Side-chain swaps in a minibinder against a YjbQ family protein

An isoleucine on a helix of the target, a YjbQ family protein, marked the site, with acidic and arginine-bearing loops nearby. All structures and outcomes below were computed, and none was measured in an assay.

Target sequence: MKVYTREIVLSTNKKFQLIDITYEVEKIVEDSGVKNGMVLVFAPHATAAIIANEHESGLMEDIITKIKELTEPGSSKWKHNLIDDNAHAHIGSALIGADRVFPVINGRLVRGTWQNIFLVEMDGPRSRRHVIVTVIGE

Starting binder sequence: SLEEMRREAEKEKQRLTQEFARKALAIFAKYGITSAKAFALLGKFARGRDMNALFQLMKLLEALNPKAHQEVKEVYKAYRRRFNEVEESEPYYQ

Co-folded model of the target and the binder:
């Protein structure tokens, strides 16, 4: 049983942003030496999330549009906005999820053709967002 | 060392938290906020970053003086950005 952890560090330059990290995750899986197991992709941030979906600019805009609709940035109904202006990002993270898990089979990250892996920024810009990638298996 | 870096980051986070508290006290003075409950709640946040205390403070300030609430909220937002920069500069492992 091996456990191999690395991090991806990236910057975001917009309030809402999808950053494709698929290549970086695949590289970490390859470098891990794990042949059969799983990979955890985790954003250790209460205002960010992880998704797997198609890297197509129109869809990526649609996803951001829908996140805005569901989370209603700036709404006075959000009690957290008594403290800050980012309740929408906390809600988005809670609804979407801060992590995804993928199989590792025969040394490879398993995903569908149309499943790229993204960090979902909802409280940007940020100079150093972290994504923790843990590969576990044989 | 990672332990030294984490210790220095925690010192800076605490310094920023104390800076927020000092600015909030100045705003209390500016707007005549004399509520013992407001001072106690601010103290709880300043000592332990008690987010429940901060929420109750903001709720109380909004009721007492909406302008004071807004100014403390702006100071908090600046504090959060600086706090996040410190936290985000820390490595999770080496």

The 94-residue binder surrounded target L82 and I83 with its third and fourth helices. The fourth continued past target D84, D85 and R126 to a tail lying against the target's strands. Each mutant was compared with its parent, the best design up to that point.

The first mutant combined K to L at position 73 with N to D at position 84. Binder K73 had hydrogen-bonded to the backbone of target N81 and D84, while binder N84 had grazed target R126. In the prediction, the pair appeared to compromise binding. The aspartate formed a salt bridge with target R126 and the leucine still lay against target I83 and D84, so the lysine's lost hydrogen bonds were a plausible cause.

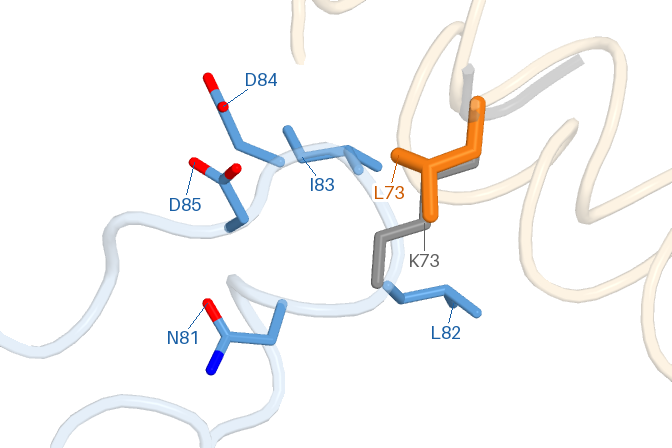
K to L at position 73 near target N81, I83 and D84, with the old side chain gray, the new one orange and target residues blue. Throughout, dashed lines are the polar contacts of just the one model drawn; the text goes by what most predictions agree on, which may be fewer bonds.

E to A at position 62, which had brushed target L82, came with K to D at position 73, the lysine bonded to the target backbone. This mutant was expected to bind far more weakly than the parent. It could not be placed reliably, but an aspartate near target D84 and D85 may have been repelled.

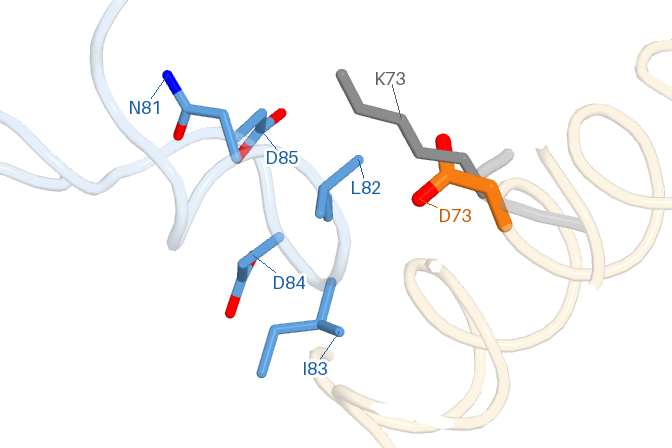
K to D at position 73 near target N81, D84 and D85.

F to Y at position 55 and Y to L at position 76 altered two rings, the first resting on target K79, L82 and I83, the second on target I83 and D84. The swaps were predicted to be neutral for binding, and the parent was retained. Binder Y55 lost target I83 and binder L76 lost target D84, perhaps offset by a new salt bridge from binder K73 to target D85.

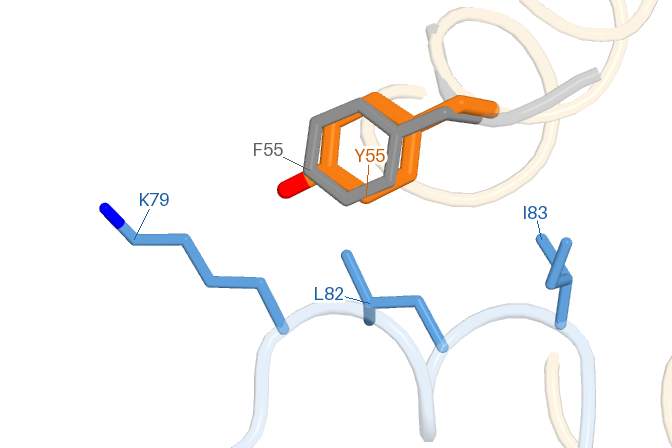
F to Y at position 55 near target K79, L82 and I83.

E to K at position 62, at the edge of target L82, accompanied E to D at position 88, which had paired with target R126 and made backbone hydrogen bonds to target R128 and H130. As modelled, the swaps appeared to boost binding, and both were carried forward. Binder K62, K59 and H69 now pressed against target L82, while the shorter acid kept its salt bridge. Fuller burial of that leucine may have helped, though neither swap was tested alone.

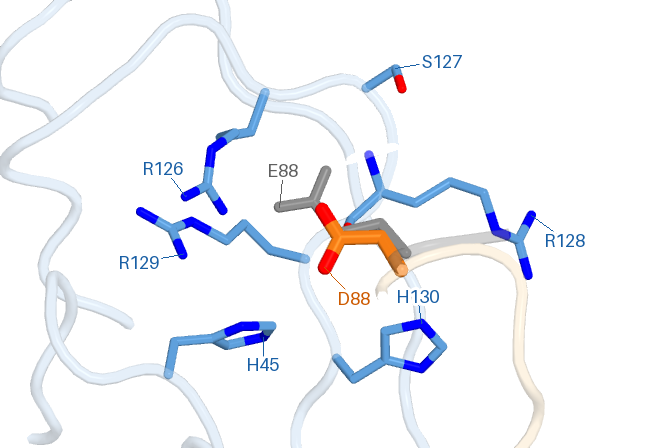
E to D at position 88 near target R126, R128 and H130.

D to S at position 88 replaced that partner of target R126, and Y to L at position 92 replaced a ring lying on target P44, H130 and I132. The mutant was predicted to bind more weakly than the parent. Serine made backbone hydrogen bonds but no salt bridge, and leucine reached only target I132. Either loss could have mattered.

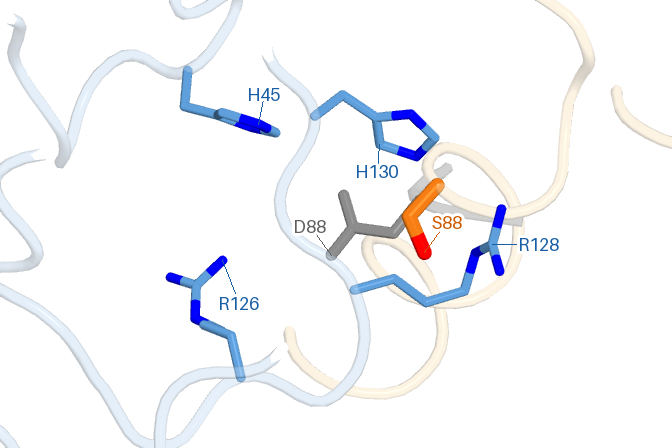
D to S at position 88 near target R126, R128 and H130.

R to A at position 80 was paired with E to V at position 90. Binder R80 had formed salt bridges with target D84, D85 and D123 but sat near target R126, and binder E90 had skimmed target H130. The pair was computed to be favorable for binding and joined the parent. Both new side chains made little contact, while binder K73 gained a salt bridge with target D85. Relief of repulsion between the arginines was one possible explanation.

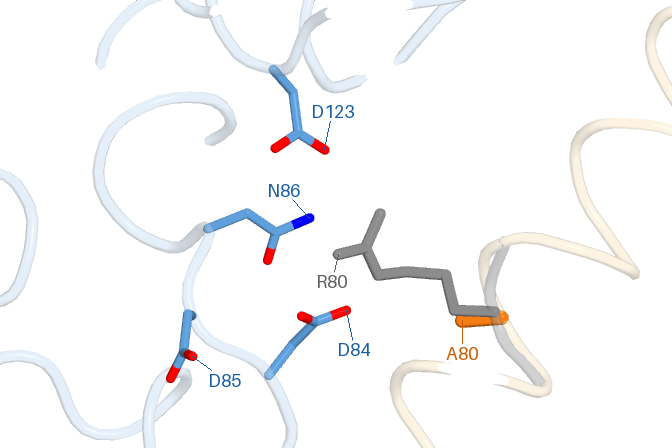
R to A at position 80 near target D84, D85 and D123.

H to Y at position 69 came with D to S at position 88. The histidine had hydrogen-bonded to the backbone of target L82, and the aspartate had lain against target R128 and H130. By computation, the swaps appeared to compromise binding severely. No dependable complex emerged. Since the serine had featured in a milder setback, crowding by the tyrosine was a suspected, but unisolated, cause.

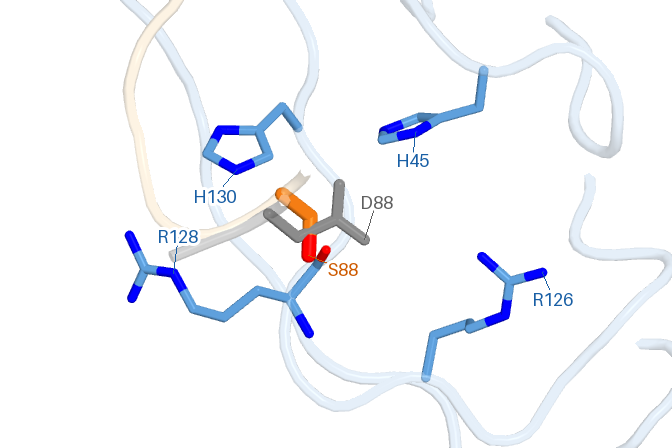
D to S at position 88, overlaid on the parent's pose, near target R126, R128 and H130.

N to W at position 84 enlarged a residue that had only just reached target R126. The mutant was expected to bind more strongly than the parent, and it took the parent's place. The tryptophan lay against target R126, and binder R81 gained a salt bridge with target D84. A broad aromatic face probably suited the arginine's flat, positively charged end.

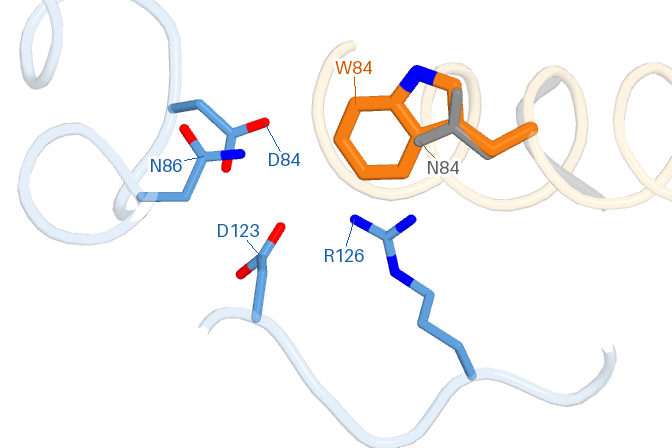
N to W at position 84 near target D123 and R126.

M to L at position 58 and P to T at position 91 changed a methionine nestled against target L82 and I83 and a proline grazing target E7 and H130. The pair was predicted to be highly unfavorable for binding. The binder's placement was too uncertain to show whether the branched leucine, a looser tail or something else was responsible.

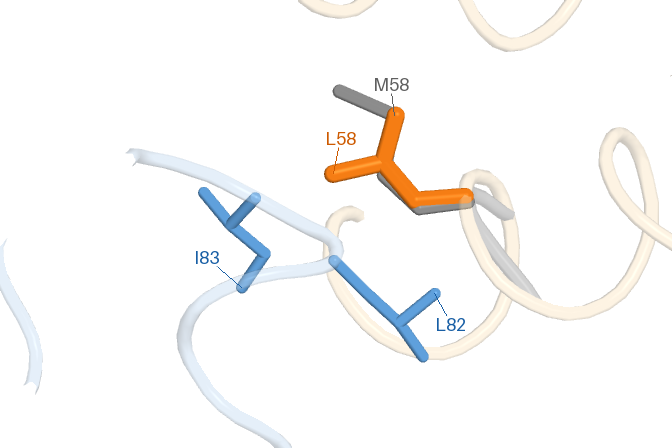
M to L at position 58, overlaid on the parent's pose, near target L82 and I83.

L to P at position 54, which had rested on target I83, came with S to R at position 89, which had brushed target R128. In the model, the swaps appeared to weaken binding greatly. Neither new residue made much contact. Proline probably disturbed the third helix, and the arginine may have been unwelcome beside a basic loop.

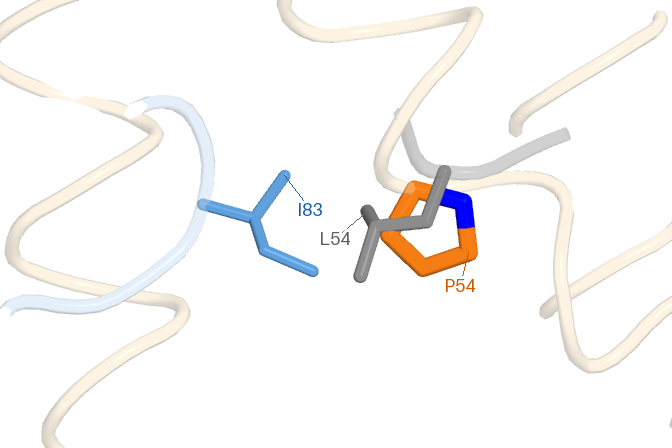
L to P at position 54 near target I83.

R to N at position 81 and W to D at position 84 replaced the partners of target D84 and R126, respectively. Weaker binding than the parent's was predicted. The asparagine made no lasting contact, while the aspartate formed a salt bridge with target R126, which apparently could not repay the combined loss of the ring and the other bridge.

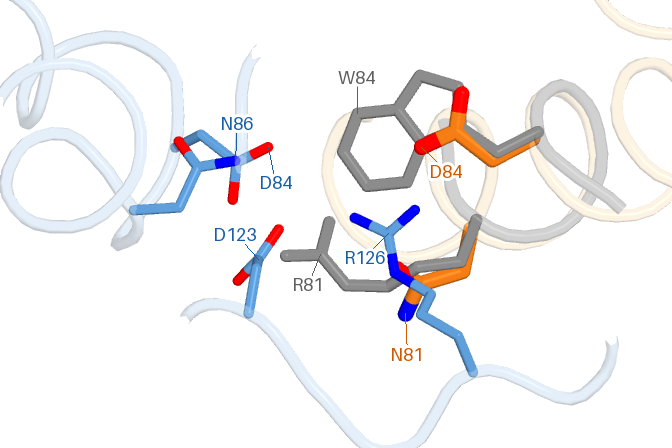
W to D at position 84 and R to N at position 81 near target D84 and R126.

M to W at position 58 enlarged the side chain lying on target L82 and I83. The swap was computed to be highly unfavorable for binding. The tryptophan touched both residues and hydrogen-bonded to their backbone, but binder H69 lost its own backbone bond, and binder K73 lost its packing against target I83 and D84. The bulky ring likely displaced these neighbors.

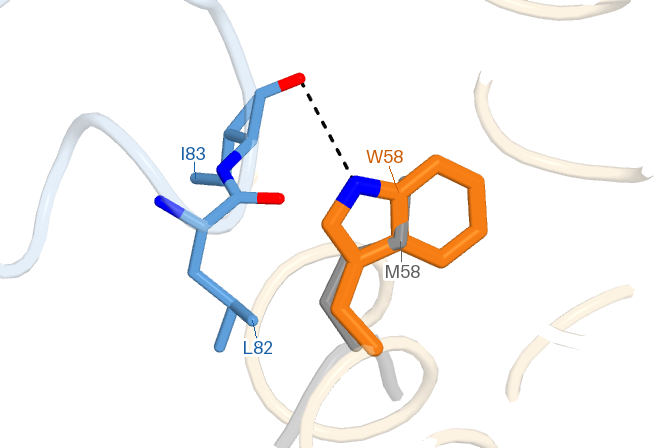
M to W at position 58 near target L82 and I83.

F to Y at position 55, this time alone, added a hydroxyl to the ring covering target K79, L82 and I83. The swap appeared neutral in the prediction and was not kept. The contacts were unchanged, suggesting that the hydroxyl fitted but added nothing.

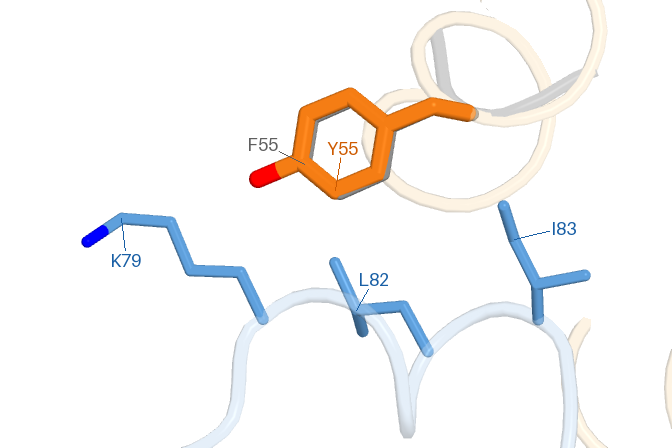
F to Y at position 55 beside target K79, L82 and I83.

V to N at position 90 altered a tail residue that had scarcely met target H130. The mutant was expected to bind more weakly than the parent. The asparagine was equally peripheral, so the contacts did not explain the result.

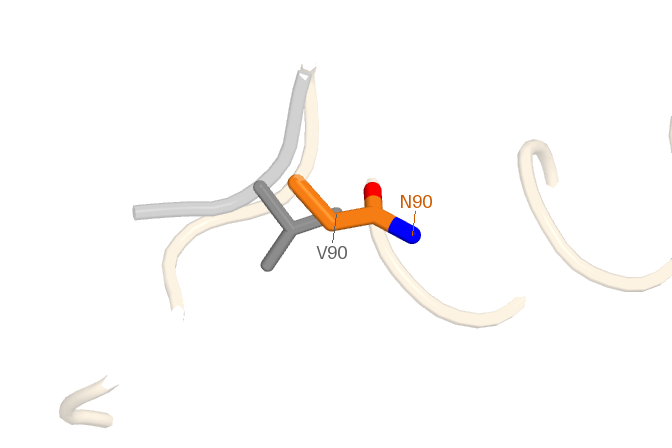
V to N at position 90, with no target residue close enough to be drawn.

F to I at position 55 put a branched side chain where the ring had covered target K79, L82 and I83. The swap was predicted to be unfavorable for binding. Isoleucine lost target K79 and only grazed the other two, probably because it lacked the ring's reach.

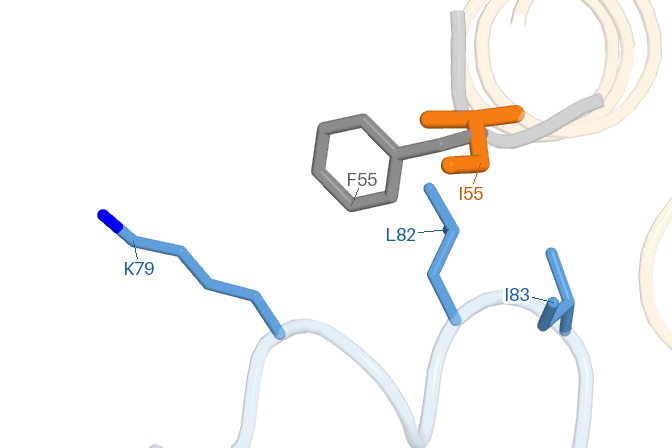
F to I at position 55 near target K79, L82 and I83.

F to M at position 55 replaced the same ring, while E replaced the shorter acid lying on target R128 and H130, a swap of D to E at position 88. As modelled, the pair appeared to compromise binding severely. Methionine held target L82 and I83 but lost K79. Glutamate added bonds to target H45, R126 and R129, while binder E85 lost its hydrogen bond to target S127. The missing ring, a shift around the longer acid, or both may have outweighed the additions.

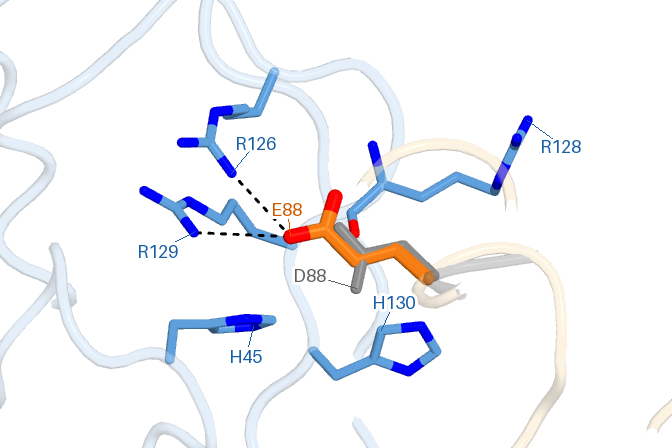
D to E at position 88 near target H45, R126 and R129.

The best design carried E to K at position 62, R to A at position 80, N to W at position 84, E to D at position 88 and E to V at position 90. Its interface was modelled with confidence, and its predicted binding was far better than the starting binder's.

Final binder sequence: SLEEMRREAEKEKQRLTQEFARKALAIFAKYGITSAKAFALLGKFARGRDMNALFQLMKLLKALNPKAHQEVKEVYKAYARRFWEVEDSVPYYQ

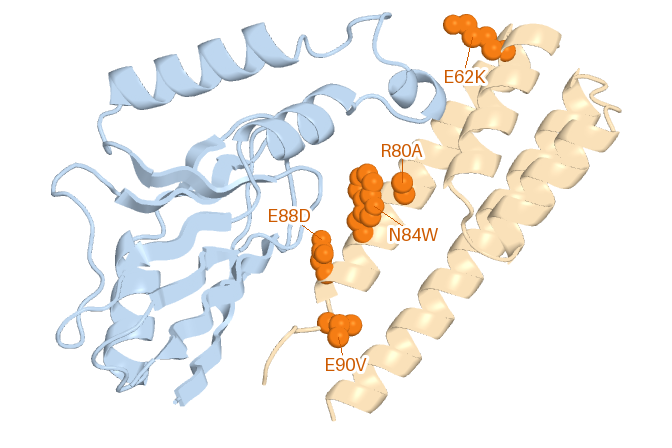
The whole final complex, with the target pale blue, the binder pale orange and side chains that differ from the start as orange spheres.

Overall, the predictions favored a hydrophobic cradle for target L82 and I83, built from binder M51, L54, a flexible M58 and an aromatic F or Y at position 55. Binder H69 and K73 supplied hydrogen bonds to the adjoining target backbone, and binder K73, K77 and R81 supplied positive charge for target D84 and D85. Farther along, the predictions favored tryptophan at position 84 against target R126. Paired swaps gave less direct support to lysine at position 62, a small residue at 80, aspartate at 88 and tyrosine at 92. The predictions argued against tryptophan at position 58, isoleucine at 55 and asparagine at 90 and, less directly, against proline in the third helix or replacing binder H69 or K73. Added contacts were no guarantee of better predicted binding when existing ones were lost.